The binder covers a helical surface on an HTH marR-type domain-containing protein from Alphaproteobacteria. Small nonpolar side chains and aromatic rings share this surface with arginines, glutamines and acidic residues.

The target sequence: MEAKTSEQPRRARGCTAMRLRKAARRVTQIYDRHLEATGLTITQYGVLANLLVAGRVAIGGLAEQLLMDPTTLTRNLQPLHRKGLVVIEPDRRDRRVRWVSLSDAGRQTFENARPAWREAQNHVRKLIGDDETAALHDTLDYVLERFAE

The starting design, an 88-residue minibinder with four helices: MSEREIEREVQKAAYRLLDAAARSIRRARRETKDKRERKRIVRKDARRLKKKHVRELRRKVGGNEPAIQELEDVLDDDQLEFLMNLMF

Predicted structure:
Amino acid sequence: MEAKTSEQPRRARGCTAMRLRKAARRVTQIYDRHLEATGLTITQYGVLANLLVAGRVAIGGLAEQLLMDPTTLTRNLQPLHRKGLVVIEPDRRDRRVRWVSLSDAGRQTFENARPAWREAQNHVRKLIGDDETAALHDTLDYVLERFAE
Amino acid sequence: MSEREIEREVQKAAYRLLDAAARSIRRARRETKDKRERKRIVRKDARRLKKKHVRELRRKVGGNEPAIQELEDVLDDDQLEFLMNLMF
């Protein structure tokens, strides 16, 4: 507790949500710019990465893991499916459930896009500094843990 | 060994390394509840896996340091942390 007065601890001002939304928009633009030649957005790159690690997963589970609205996830999966980068299959017993997995082509596309992703990472570090980037990651990890309670 | 053959060997090694790392991450998620402990286990595994796969690639491509570096970049600290954060 850092309160040095009995009445009010240090208080951040402004709208937390809008601050985060603006920051997210700006960083997304940086990553998407670097990824442009790969044919992927950063959101799509994250989807492929999640499937690489998780394996076959229901769309609802994937949305939960990515903290993404299911409608937005479905919209992002369509181009990936059309390109053959993911496999989407209905569940045999409950047709409301759809399973998603990474195809061999999707794995190859993910691996081929990694240098562009690394360049985006480096660009962010150059813009705000190595220490500042690390501190940002620590704060975001803390926030995500607290918001999960 | 031609450049094309070297590229194919690096691709195969990257496939195996990433697959092994993914298995380590899934195992840590299943067997350990604490996020910090999960990451510690996976980081230890990743160092071992990277050494193993780099050694295997080096036997095939010799002292082709650009190829070795390319494989090491497949699972650098940034990539590993990103993959862990997707699951943990």
């Amino acid at each position: 507790m850092e309160a040095k007065t009995s009445e009010q601890p240090r208080r951040a001002r402004g709208c937390t949500a809008m601050r985060l939304r603006k920051a997210a928009r700006r960083v997304t633009q940086i990553y998407d710019r670097h990824l442009e030649a790969t044919g992927l957005t950063i959101t799509q790159y994250g989807v492929l990465a999640n499937l690489l690690v998780a394996g076959r997963v229901a769309i609802g589970g994937l949305a939960e893991q990515l903290l993404m609205d299911p409608t937005t996830l479905t919209r992002n999966l369509q181009p990936l499916h059309r390109k053959g980068l993911v496999v989407i299959e209905p569940d045999r017993r409950d047709r409301r459930v759809r399973w998603v997995s990474l195809s061999d082509a999707g794995r190859q596309t993910f691996e081929n896009a990694r240098p562009a992703w690394r360049e985006a990472q480096n660009h962010v570090r150059k813009l705000i500094g190595d220490d500042e980037t690390a501190a940002l990651h620590d704060t975001l990890d803390y926030v995500l843990e607290r918001f999960a309670e | 060994m031609s450049e094309r053959e070297i590229e194919r060997e690096v691709q195969k090694a990257a496939y195996r390394l990433l697959d092994a790392a993914a298995r380590s991450i899934r195992r840590a998620r299943r067997e350990t509840k604490d996020k910090r402990e999960r990451k510690r286990i996976v980081r230890k595994d990743a160092r071992r896996l990277k050494k193993k796969h780099v050694r295997e690639l080096r036997r095939k491509v010799g002292g082709n340091e650009p190829a070795i570096q390319e494989l090491e970049d497949v699972l650098d600290d940034d990539q590993l942390e990103f993959l862990m954060n997707l699951m943990f």

All structures and outcomes here are computed predictions, with no experiment behind them. Each step changes the running best, and its changes carry forward only if predicted binding improves.

## Step 1: Two glycines

What happens with Y15G and D73G? On binder helix 1, Y15 hydrogen-bonds to target D104 and R107, while D73 on helix 3 makes backbone hydrogen bonds to target R114 and R118.

Predicted binding is essentially unchanged, so the starting design stays. G15 only grazes target E111, but G73 keeps the backbone bonds, which need no side chain. Neither original side chain appears essential.

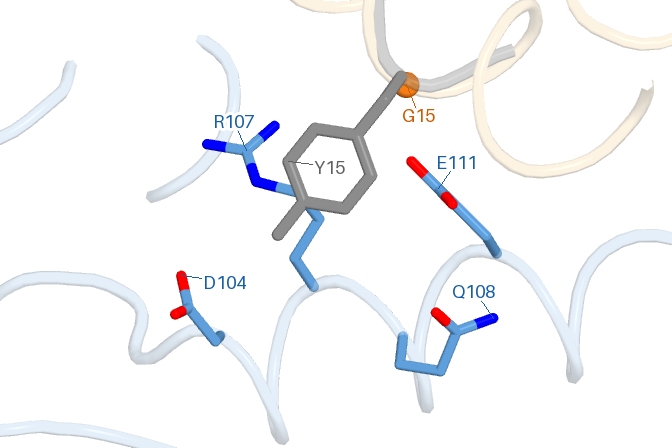
Y15G near target D104, R107 and E111, with the old side chain gray, the new one orange and target residues blue. The close-ups each come from a single predicted structure, whose polar contacts are dashed; some don't hold up in repeat predictions, and the text doesn't count them.

## Step 2: The middle of helix 1

How does the binder take A22F and R26E? Its A22 brushes target L52 and V53. R26 lies against target V53 and A54 and hydrogen-bonds to the V53 backbone.

Predicted binding is sharply reduced. F22 rests on target L52 and V53, but E26 loses the hydrogen bond and binder L83 leaves V53. Glutamate cannot replace arginine as a donor, and the ring may also crowd its neighbors.

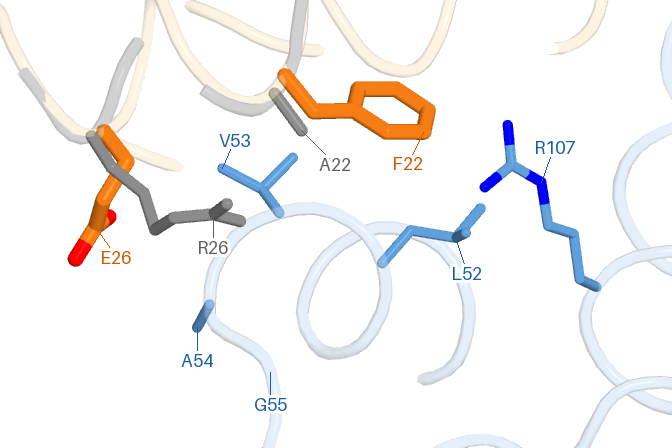
A22F and R26E beside target L52, V53 and A54.

## Step 3: Along helix 4

What do D78M and L86N do? Binder D78 leans on target W117 and forms a salt bridge with R125, while binder L86 covers target A49 and N50.

The pair is expected to hurt badly. Neither new residue holds a steady contact, so the lost charge pair and the lost nonpolar packing may both contribute.

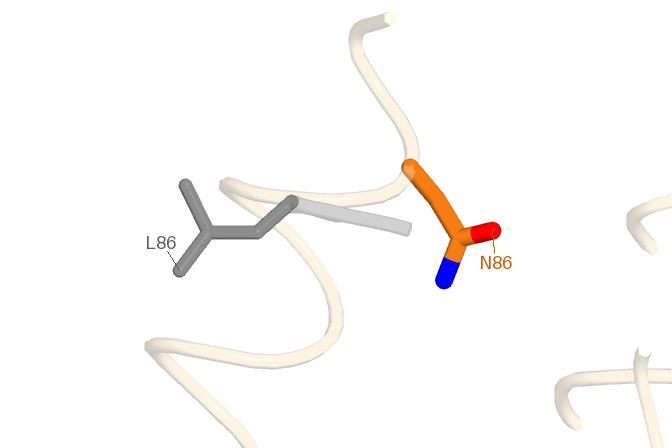
L86N, with the old binder laid onto the new pose and no target residue close enough to draw.

## Step 4: A helix and a loop

What follows from I25E and D76T? Binder I25 sits against target V53, and D76, in the loop before helix 4, forms a salt bridge with target R118.

These changes are predicted to be very harmful, and the binder can no longer be placed reliably. A charge against valine and a missing salt bridge are both plausible causes.

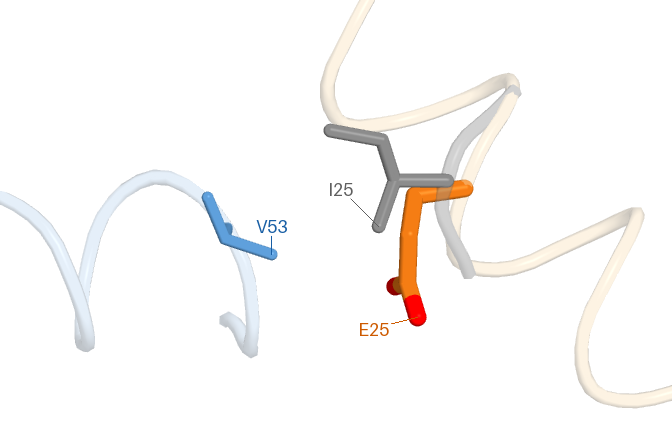
I25E next to target V53.

## Step 5: Early in helix 1

Does Q11M matter? Binder Q11 only skims target Q108, E111 and N112.

The change is predicted to be harmless, but brings no gain and is not kept. M11 just brushes target N112, probably too far out to bury much of its nonpolar surface.

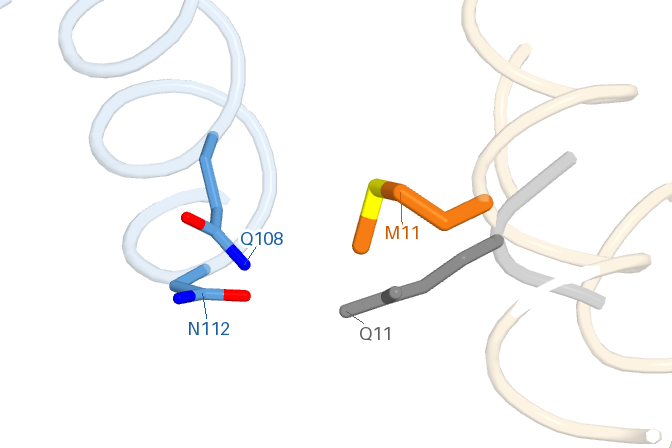
Q11M near target Q108 and N112.

## Step 6: Facing two arginines

How do V74K and D76N fare? Binder V74 rests against target R114, and D76 pairs with target R118.

Predicted binding is reduced. K74 makes only glancing contact with target E111 and R114, as N76 does with R118. Adding a positive charge and removing a negative one probably suits this arginine-rich patch poorly.

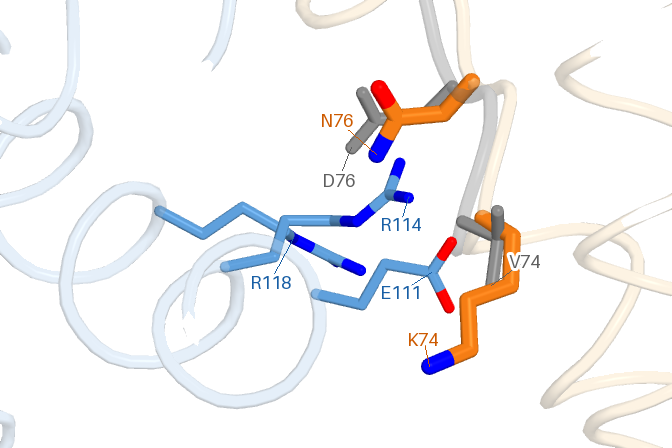
V74K and D76N with target E111, R114 and R118.

## Step 7: Leucine to valine

What does L18V do on helix 1, where the binder's leucine contacts target L52 and E111?

Predicted binding is improved, and L18V enters the running best. V18 keeps only the L52 contact, and binder D73 loses its backbone bond to target R114. The shorter side chain may fit more comfortably, but the contacts do not explain the gain.

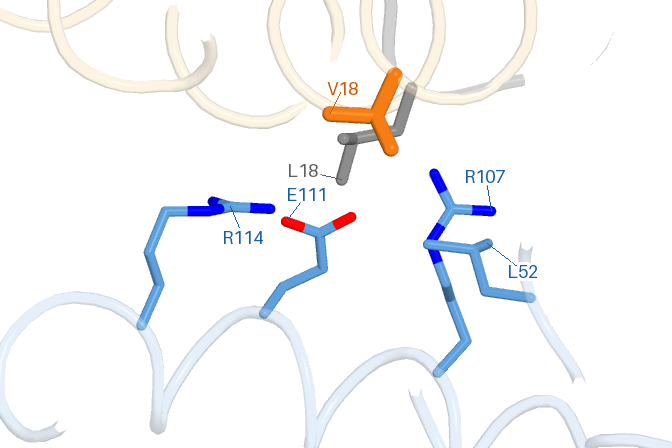
L18V among target L52, R107, E111 and R114.

## Step 8: Two glutamates

What about R26E with D78E? Binder R26 engages target V53 and A54, and D78 engages target W117 and R125.

Together they are predicted to diminish binding. E78 preserves both the packing and the salt bridge, whereas E26 loses the hydrogen bond and hardly reaches target V53. That makes R26E the likelier culprit, though it is never tried alone.

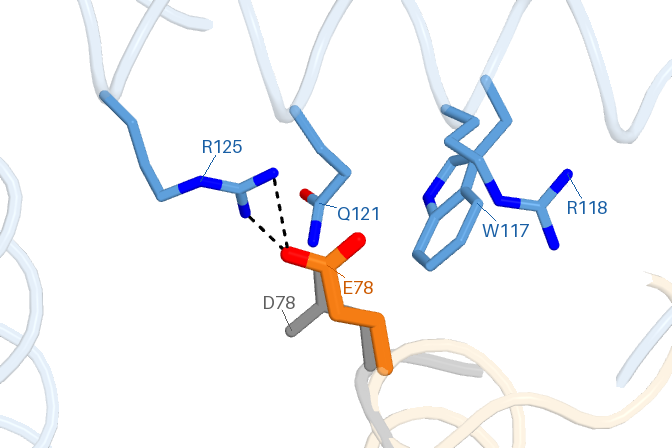
D78E near target W117, R118 and R125.

## Step 9: Arginine and alanine

How does the design respond to Y15R and V74A? In the running best, Y15 lies against target R107 and E111, with a backbone hydrogen bond to R107. V74 has a backbone bond to target R114.

The pair is expected to help, and both changes carry forward. R15 keeps the packing and adds a salt bridge to target E111 and a hydrogen bond to Q108, while A74 only grazes target R114. Binder Q11 and R29 gain hydrogen bonds to target Q108 and Q65, respectively. These polar links may outweigh repulsion between R15 and target R107, although V74A could share the credit.

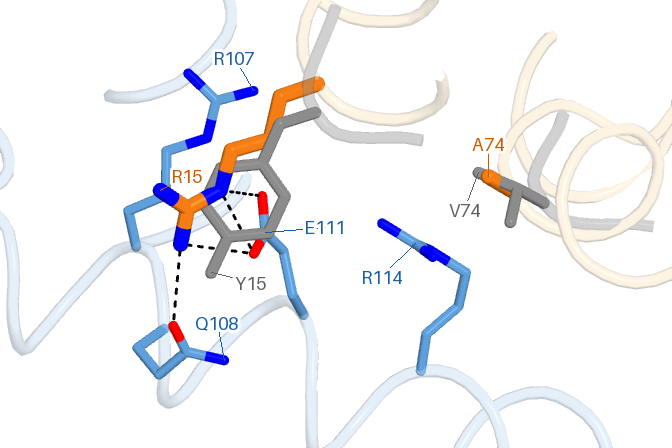
Y15R and V74A with target R107, Q108, E111 and R114.

## Step 10: Near the binder's end

What is the effect of M87H, where the binder's methionine touches target V53, A54 and Q65?

It is predicted to be harmful. H87 contacts target N50, V53 and A54, but binder R29 loses its hold on target Q65. A rigid, polar ring probably matches this largely nonpolar spot less well than flexible methionine.

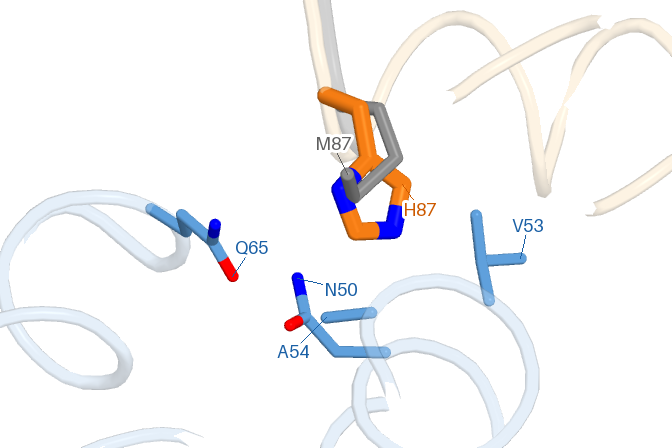
M87H beside target N50, V53, A54 and Q65.

## Step 11: From ring to charge

What happens with F82R? Binder F82 nestles among target Y45, A49 and W117.

Predicted binding is greatly reduced. R82 still reaches target Y45 and W117 and adds F110, but loses A49. The likely cost is burying a charge among nonpolar groups, which contact alone does not repay.

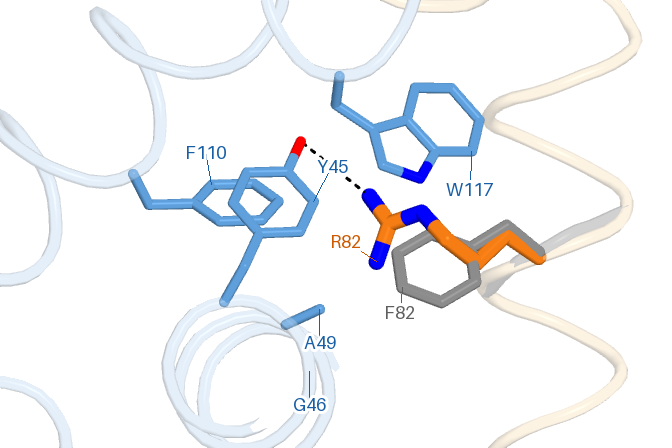
F82R among target Y45, A49, F110 and W117.

## Step 12: Helices 1 and 2

Where do A22E and K35S lead? Binder A22 now sits against target V53, while K35 on helix 2 has no lasting target contact.

They are expected to hurt severely, leaving no dependable model of the complex. Since K35 is already disengaged, the stronger suspect is the new charge beside target V53.

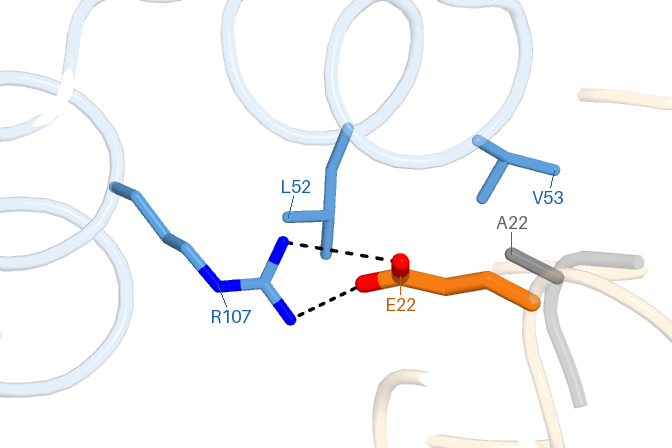
A22E near target L52, V53 and R107.

## Step 13: Two methionines

What do Q79M and L86M bring to helix 4? Binder Q79 contacts target R114, and L86 contacts target A49 and N50.

They are predicted to boost binding, and both join the running best. M79 keeps target R114 and adds F110 and W117. M86 keeps its partners, adding target G46 and a backbone hydrogen bond to N50. Flexible nonpolar chains seem to fill this surface more fully, though their separate shares are unknown.

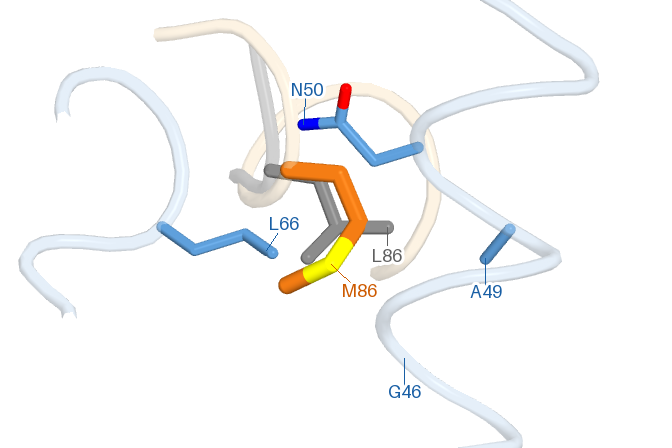
L86M with target G46, A49, N50 and L66.

## Step 14: A shorter acid

Does E81D make a difference? Binder E81, on helix 4, has no regular partner on the target.

Predicted binding is about the same, and the running best stands. D81 also stays clear of the target and keeps the charge, which probably explains the tolerance.

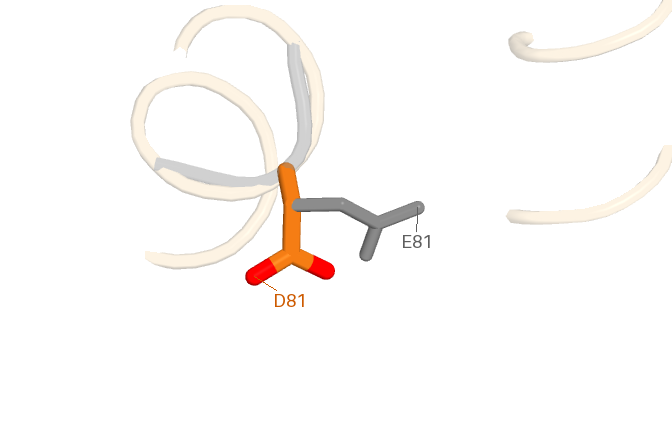
E81D, with no target residue close enough to draw.

## Step 15: Lysine and histidine

How do Q11K and R15H play out? Binder Q11 and R15 both hydrogen-bond to target Q108, and R15 also lies along target R107 and pairs with E111.

Predicted binding is reduced. K11 merely skims target Q108 and N112, while H15 touches and hydrogen-bonds to target R107. That apparently cannot replace the lost links to Q108 and E111.

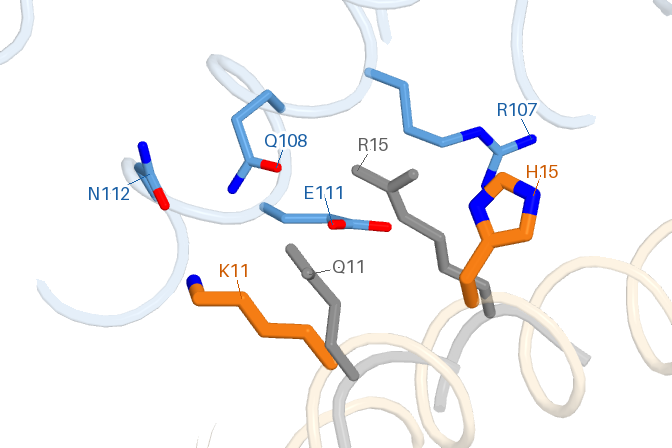
Q11K and R15H near target R107, Q108, E111 and N112.

## Step 16: Threonine at 15

What does R15T do alone, given the arginine's contacts with target R107, Q108 and E111?

The change is expected to hurt. T15 makes no lasting contact, and binder I25, R26 and M86 each lose some packing. Threonine is probably too short to reach arginine's partners, and it lacks the charge for a salt bridge.

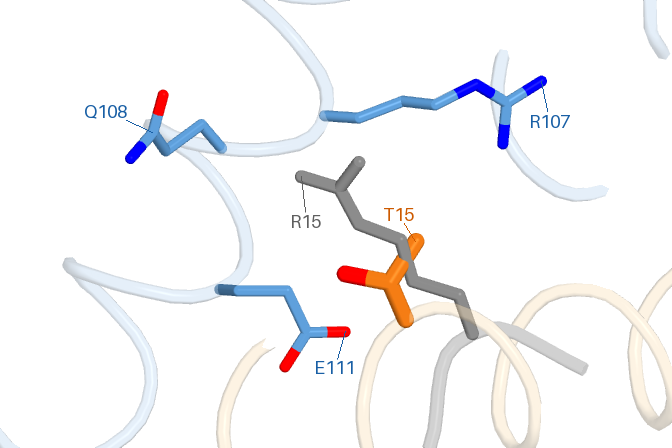
R15T facing target R107, Q108 and E111.

## Step 17: One larger, one smaller

What comes of A22M and D78G? Binder A22 touches target V53, while D78 contacts target W117 and pairs with R125.

The combination is predicted to diminish binding. M22 reaches target L52 as well as V53, but binder V18 loses L52, and G78 gives up the salt bridge. Crowding at 22, the missing acid or glycine's tendency to loosen helices could each contribute.

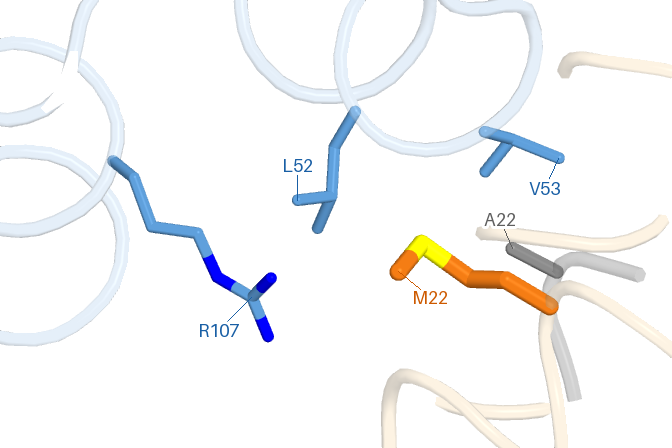
A22M beside target L52, V53 and R107.

## Step 18: Histidine and arginine

How do R15H and D78R compare with the running best? There, R15 forms a salt bridge with target E111, and D78 forms one with target R125.

They are predicted to be harmful. H15 retains target R107 and hydrogen-bonds to E111. R78 hydrogen-bonds to target N122 but sits near the like charge of R125. Losing both salt bridges is the likely cost.

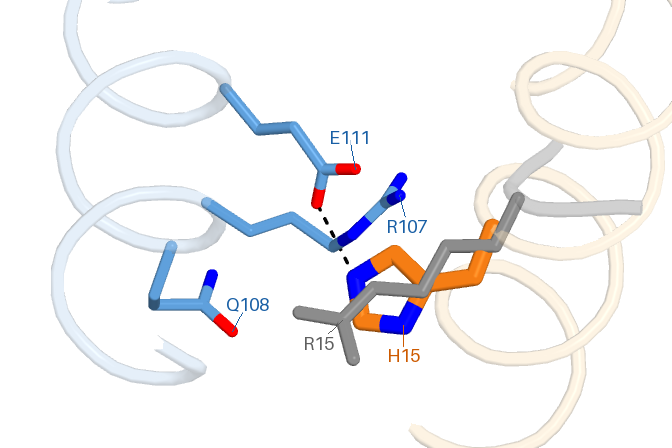
R15H with target R107, Q108 and E111.

## What this target wants

The overall best comes from step 13 and carries Y15R, L18V, V74A, Q79M and L86M. Its interface is confidently modelled, and predicted binding is greatly improved over the start.

Its sequence: MSEREIEREVQKAARRLVDAAARSIRRARRETKDKRERKRIVRKDARRLKKKHVRELRRKVGGNEPAIQELEDALDDDMLEFLMNMMF

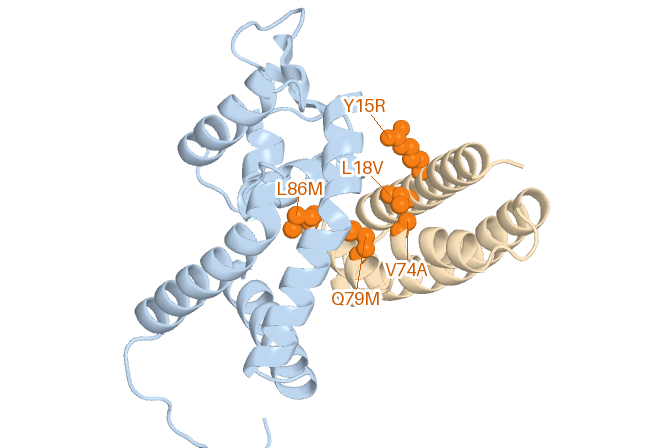
The final complex, with the target pale blue, the binder pale orange and side chains that differ from the start as orange spheres.

The predictions favor a nonpolar face on binder helix 4: phenylalanine at 82 against target Y45, A49 and W117, and methionines at 79, 86 and 87 spanning the surface from target F110 to A54. On helix 1, they favor compact V18 and A22, with I25 and R26, around target L52, V53 and A54.

Around that core, they favor complementary charges: binder R15 with target E111, and binder acids at 76 and 78 with target R118 and R125. Binder D19 and K39 also pair with target R107 and D141, respectively, though neither is varied.

The predictions argue against a charge at 82, histidine at 87 and threonine in place of R15. With less certainty, because these changes come in pairs, they also argue against acids at 22, 25 or 26, bulk at 22, and removing the acids at 76 and 78.